# Reshaping a minibinder against a bacterial Lon N-terminal domain-containing protein

Our target was a bacterial Lon N-terminal domain-containing protein.

Target sequence: MPGVWDEPDMTLPDIIPVFPLPNVVLFPQIVLPLHIFEPRYREMVRDAARGPRLIGMALLREGWQQDYHGGPPIFTTGTVGEMVRMEELPDGRFNIVLRGLREFVIQRELRRRPYREAVVAWHAPLAGPLPPGLRKGITALVRLYIERLGQEAGDEGPLGAAADDETFVNFFAHHLDVSPVEKQALLEAPTLAERAARLRDVLEFRLEELRMPPGAAARRTH

Starting minibinder: MAEFIKNIMRAAVEREMLAFIGGLKYKDNFEEIIDFLLDLTIDAYKEVFGEEELTDDEFINKYFRV

Co-folded model of the target and the binder:
């Protein structure tokens, strides 16, 4: 186990609240705003605010609609977010902002609160550097994606050099319009290079989908 | 370039808001809520990265320009 990965000054707890959603996959270093309205999750926010201000995000598995208010199945790899902003509204709802900190795997769930809680194992941060050219390749694909959406990418300029490789990869993994399951597969990648390679593949598929005219699939079968 | 990046961020916030709300009906000010959440997101990024002095466009160009 690489001990160097616990260098953040914050000690991560063994137990965190889990906030399962059907279409959100949080990545480390990424900022996620959330509107909290359900009573059980309002309690979660209040409890987190009195404690370490951590909320674990996890993706709901297919079939979640049948048991949403109970305990629907979830993917066991997720990302904990630090609540960096919290605003309580007059009616008791919250607007919060999370910053992704660390990936985790659920070891077991507890049954102590109206919201879910889990004992987790923490993953070491994924770190660069990426293989040469992979970041440049992703940059080129994103620029082509801009153009396929009918916008101008402009001249090629310097890359956003201030973002490290993890932040760069995770930003696009989070923000691109790809399916939640594809995002979950990116999150589960064992290395940053593998995540970047999967992101590249997802972008290539998305670009091919944008090239297909309406009705092209109908022509494949008579 | 910064405008495109802000647009994909905004689209992500919108997708998350719609699915996160679930079956809740749209509010009259839905677009204003999305714009507010985007502003909050960018401000939070700048705070976390220690770049509070940059404009939103300067920040996005520094970190996420492609």
């Amino acid at each position: 186990m690489p001990g160097v990965w616990d260098e953040p000054d914050m000690t991560l707890p063994d137990i965190i609240p889990v906030f399962p959603l059907p279409n959100v996959v949080l990545f480390p270093q990424i900022v996620l705003p959330l509107h909290i309205f359900e009573p059980r999750y309002r309690e979660m926010v209040r409890d987190a605010a009195r404690g370490p201000r951590l909320i674990g995000m996890a993706l709901l598995r297919e079939g979640w609609q049948q048991d949403y208010h109970g305990g629907p199945p979830i993917f066991t790899t997720g990302t904990v977010g630090e609540m960096v902003r919290m605003e309580e509204l007059p009616d008791g709802r919250f607007n919060i902002v999370l910053r992704g900190l660390r990936e985790f795997v659920i070891q077991r769930e507890l049954r102590r609160r109206p919201y879910r809680e889990a004992v987790v194992a923490w993953h070491a941060p994924l770190a660069g550097p990426l293989p040469p050219g992979l970041r440049k390749g992703i940059t080129a694909l994103v620029r082509l994606y801009i153009e396929r959406l009918g916008q101008e990418a402009g001249d090629e300029g310097p890359l956003g050099a201030a973002a490290d490789d993890e932040t760069f990869v995770n930003f696009f993994a989070h923000h691109l319009d790809v399916s939640p399951v594809e995002k979950q597969a990116l999150l589960e990648a064992p290395t940053l290079a593998e995540r970047a390679a999967r992101l590249r593949d997802v972008l290539e598929f998305r670009l091919e989908e944008l090239r297909m005219p309406p009705g092209a699939a109908a022509r494949r079968t008579h | 370039m910064a405008e495109f990046i802000k647009n994909i961020m905004r689209a992500a916030v919108e997708r998350e808001m719609l699915a996160f709300i679930g079956g809740l009906k749209y509010k009259d000010n839905f677009e204003e809520i999305i714009d507010f959440l985007l502003d909050l997101t960018i401000d939070a990024y700048k705070e976390v990265f220690g770049e509070e002095e940059l404009t939103d466009d300067e920040f996005i160009n520094k970190y996420f320009r492609v």

All the structures and binding effects that follow came from computational prediction, and none was measured in a laboratory.

## The two ends of the binder

Round 1 made two swaps near the binder's C-terminus, Y63->F and R65->L. Predicted binding was far weaker, so the start remained our working design. Residue 63 left the target's A162 and A163 for T167, while L65 only grazed the loop where arginine had met target G157. Binder K62 lost its backbone hydrogen bond to target A162, although F64 gained one to target G160. A disturbed fit along this loop may have been the cost.

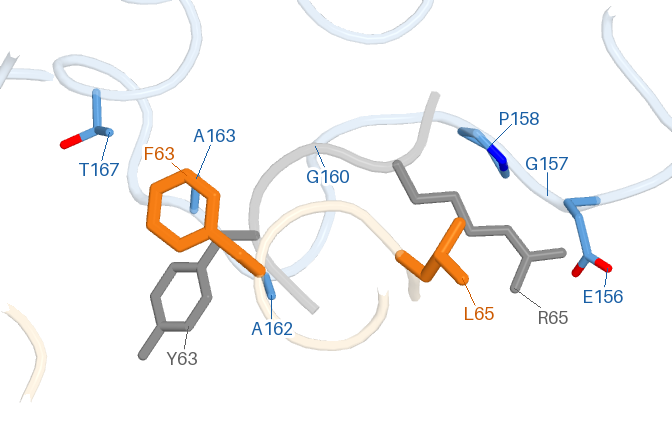
Y63->F and R65->L, with old side chains gray, new ones orange, and target residues including G157, A162, A163 and T167 blue. Only one of the repeated predictions is pictured each time, with dashes for its possible hydrogen bonds; the discussion ignores those that don't recur across predictions.

Round 2 changed the N-terminus with M1->Q and I5->Y. The pair was predicted to impair binding severely and was dropped. M1 had rested against target I146 and A153, and I5 against target F171 and F172. Glutamine merely brushed a nearby loop, and tyrosine found no stable partner, suggesting that this greasy surface suited the original nonpolar side chains.

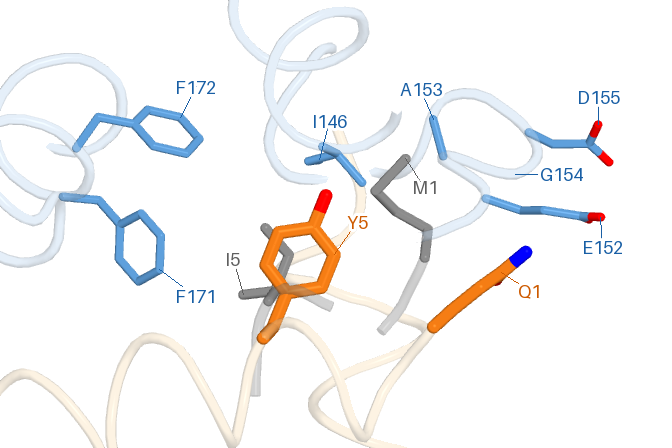
M1->Q and I5->Y beside target I146, A153, F171 and F172.

## The strand around target H35

In round 3, L37->Y in the binder's second helix was predicted to improve binding, and it entered the working design. Leucine had touched target P33. Tyrosine reached target H35 and N95 and hydrogen-bonded to both, so the benefit probably came from a longer side chain with a polar tip.

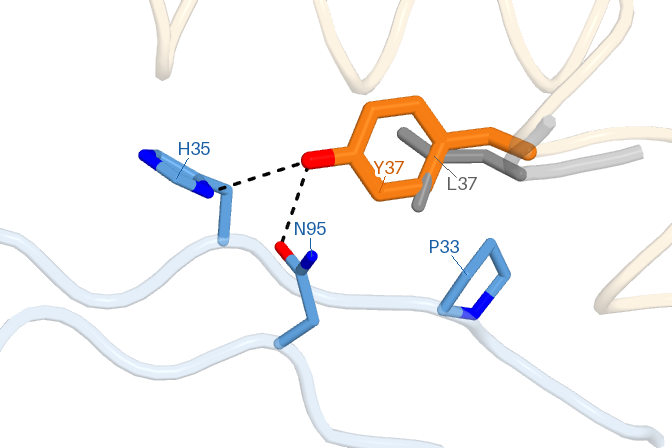
L37->Y with target P33, H35 and N95.

Round 4 combined F20->Q, at the end of the first helix, with R65->G in the tail. Predicted binding was stronger, and both were kept. Glutamine preserved the contacts with target L21 and L34 and added hydrogen bonds to the backbone of target P33 and H35, the kind of partner an amide suits. Glycine gave up target G157 and P158 but retained a backbone bond to G160. Either swap could have supplied the gain.

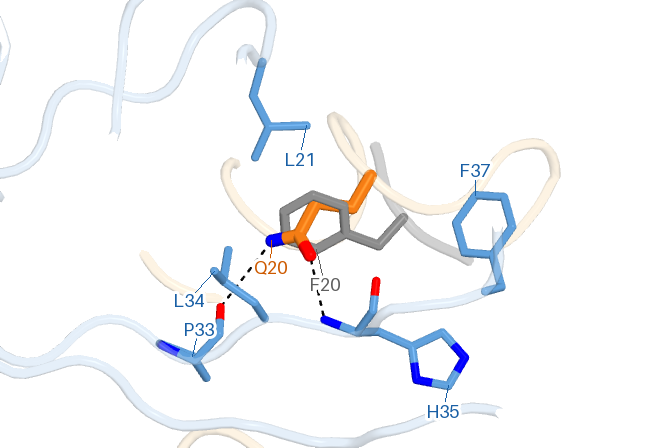
F20->Q among target L21, P33, L34 and H35.

Round 5 tried Q20->Y with its neighbor I21->L. Predicted binding hardly moved, and the working design stayed. Tyrosine kept the bond to the target's H35 backbone, lost the one to P33, and spread onto P22 and F37. Leucine also reached target F37. Extra nonpolar contact may have offset what was lost.

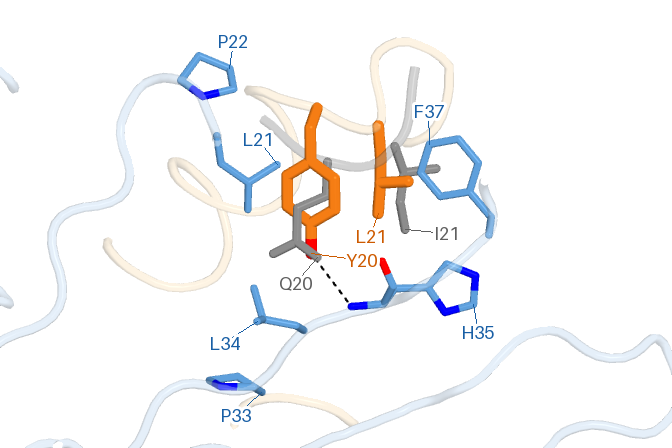
Q20->Y and I21->L near target L21, P22, H35 and F37.

## The target's G160 loop and its strands

Round 6 placed N61->V in the third helix. It was predicted to be tolerated, with no advantage, and was not kept. Contact with target L159 disappeared, but the hydrogen bond to target G160 survived, as a bond between backbones can when a side chain changes.

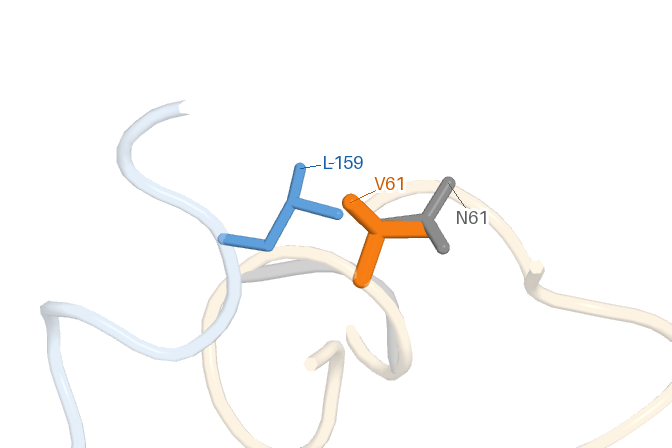
N61->V next to target L159.

In round 7, Q20->I and the second-helix swap L40->V left predicted binding about the same, and neither was retained. Isoleucine lay against target L21, L34 and H35 without glutamine's hydrogen bonds, while the shorter valine nearly lost touch with target V97. That should make us cautious about crediting those hydrogen bonds for round 4.

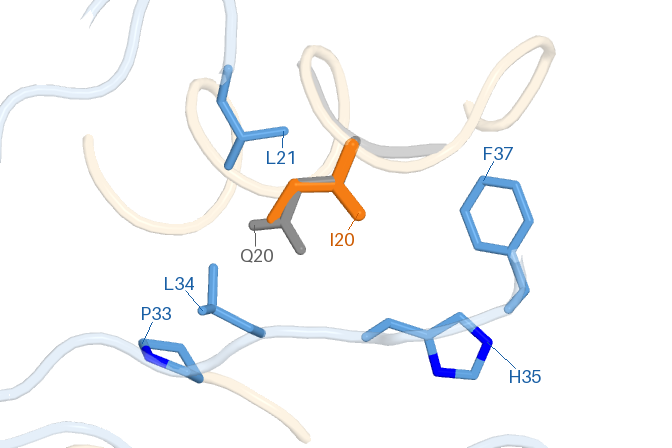
Q20->I with target L21, P33, L34 and H35.

## The target's helical face

Round 8 paired F4->A in the first helix with G22->P in the loop after it. Together they were predicted to be advantageous, and both joined the working design. Alanine still met target I146 and Q151, while binder I8 took over the contact with target Y145 and left F172. Binder N7 and R15 gained hydrogen bonds to target Q151 and the L176 backbone, respectively. Proline reached target F37, where glycine had lacked a steady contact. The helix may have settled better, or proline may have helped by adding contact and stiffening the loop; we could not separate the two.

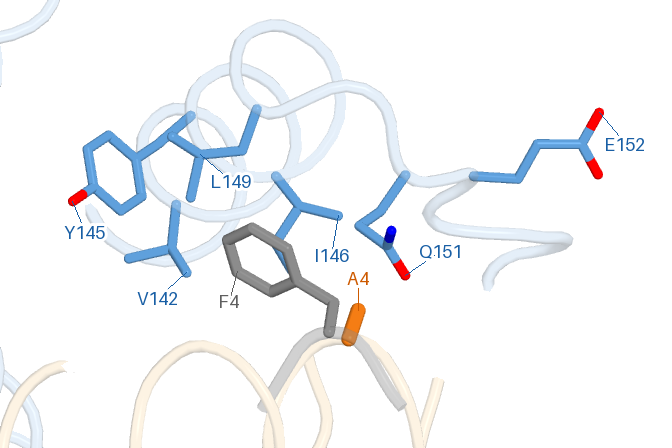
F4->A facing target Y145, I146 and Q151.

With F64->D in the third helix, round 9 gave weaker predicted binding, and the swap was discarded. Phenylalanine had leaned on target F171. Aspartate instead bonded to the target's backbone at L159 and G160, and binder I8, V48 and F49 each lost a contact. The new hydrogen bonds apparently could not replace an aromatic ring against a hydrophobic surface.

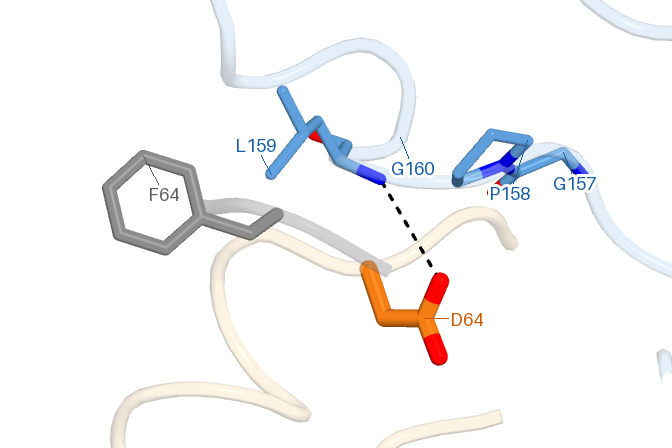
F64->D near target L159 and G160, with the old binder laid onto the new pose.

Round 10 shortened a side chain in each of the first two helices, with E16->D and T41->A. The predicted effect was neutral, so neither went forward. Aspartate preserved glutamate's contact with target L32 and its hydrogen bond to H174, suggesting that either acid could serve. Residue 41 traded target V31 for P33.

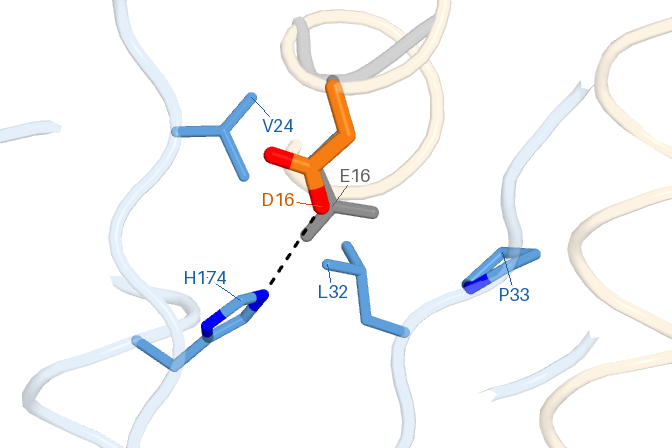
E16->D with target L32 and H174.

Round 11 brought I8->S in the first helix and K62->L in the third. Predicted binding was essentially unchanged, as the pair offered no gain on the working design, which stayed. Serine gave up target Y145 and I146 and scarcely reached H175; the contacts did not explain why this cost so little. Leucine kept lysine's backbone bonds to target G160, A161 and A162, none of which required a charged side chain.

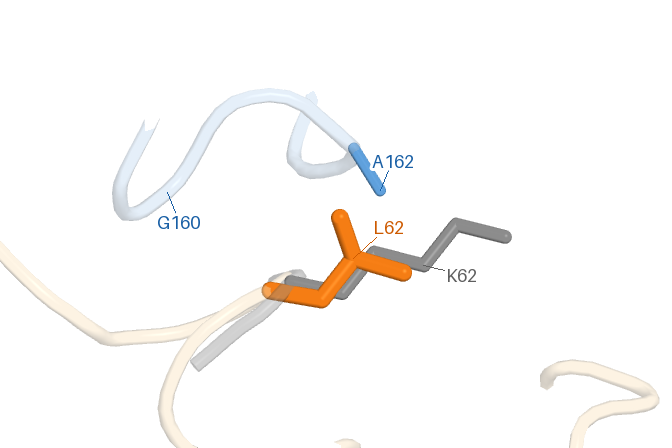
K62->L beside target G160 and A162.

## Around target R99 and L159

In round 12, V48->A in the second helix and N61->S in the third were predicted to be tolerated, without benefit, and were set aside. Alanine held on to target R99 but lost V84. Serine lost target L159 but kept the backbone bond to G160. Both lost contacts seemed dispensable.

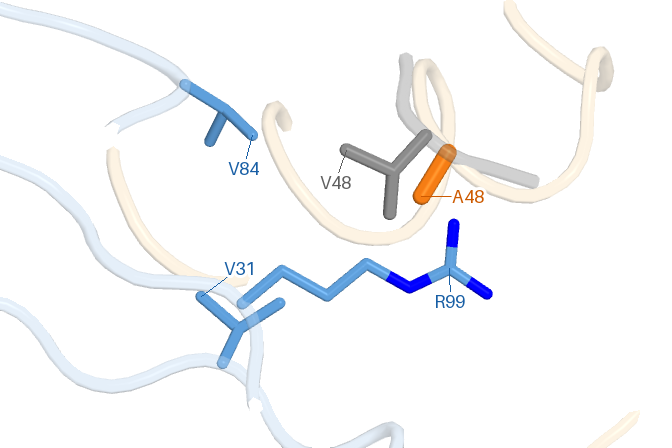
V48->A among target V31, V84 and R99.

Round 13 made D56->T and N61->D, both in the third helix. Predicted binding stayed level, and neither was adopted. Residue 56 had no lasting target contact in either form, and D61, similar in shape to asparagine, reproduced its contacts with target L159 and G160.

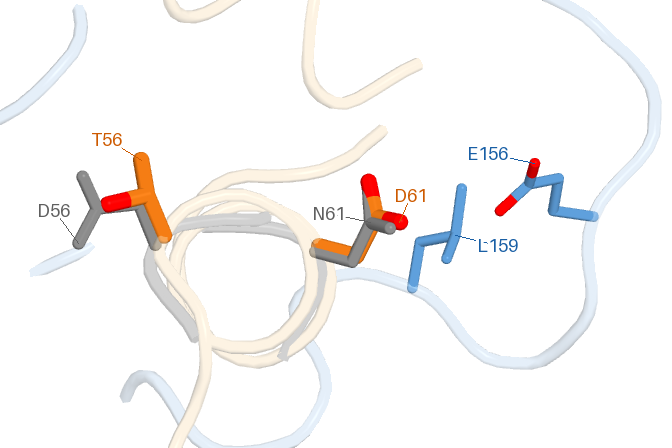
D56->T and N61->D with target E156 and L159.

Round 14 combined F49->E, at the end of the second helix, with N61->Y. This made little difference to predicted binding, and the working design stood. Glutamate lost the contact with target T167. Tyrosine left target L159 and G160 to lie against G157 and P158 and bond to the E156 backbone. Binder V66 gained a backbone bond to target G157, while the binder's N-terminus lost some contacts. The loop seemed to accept more than one arrangement.

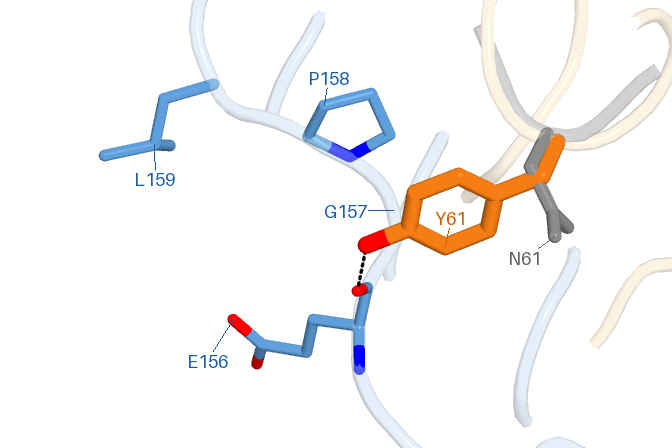
N61->Y along target E156, G157, P158 and L159.

Round 15 put A44->V and V48->E into the second helix. Predicted binding was about equal, and the pair was not kept. Valine added target R85 to its neighbors V31 and V97, and glutamate formed a salt bridge with target R99. Such bridges compete with water, which may explain the lack of gain.

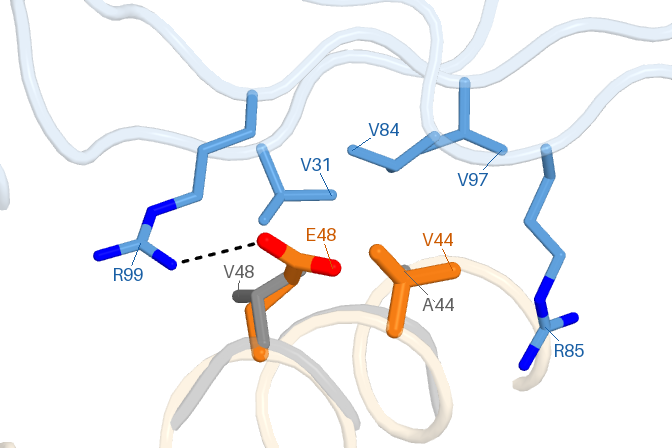
A44->V and V48->E against target V31, V84, R85, V97 and R99.

## The interface as a whole

The best variant was the working design from round 8, carrying F4->A, F20->Q, G22->P, L37->Y and R65->G. Its predicted binding was far stronger than that of the start, and its interface was modelled with confidence.

Best design: MAEAIKNIMRAAVEREMLAQIPGLKYKDNFEEIIDFYLDLTIDAYKEVFGEEELTDDEFINKYFGV

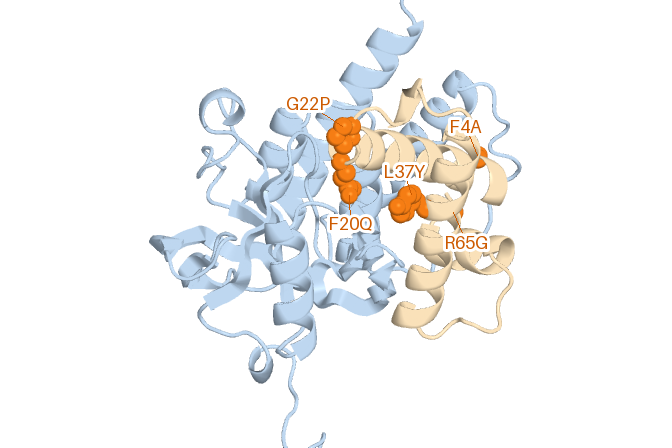
The whole final complex, with the target pale blue, the binder pale orange, and side chains that differ from the start as orange spheres.

So what did this target want? On its helical face, the predictions favored nonpolar side chains at binder positions 1, 5 and 64, covering target I146, F171 and F172. Along its strands, they favored tyrosine at binder position 37, bonding to target H35 and N95, the only gain isolated to one swap. They also favored the binder's small A4 together with P22, and Q20 together with G65, although position 20 accepted tyrosine or isoleucine in paired swaps.

The target's G160 loop was held largely through its backbone, and the predictions allowed varied side chains at binder positions 61 and 62. They gave no reward for the pair that added a salt bridge to target R99. The changes they advised against were an acid in place of binder F64, the pair M1->Q and I5->Y, and the pair Y63->F and R65->L.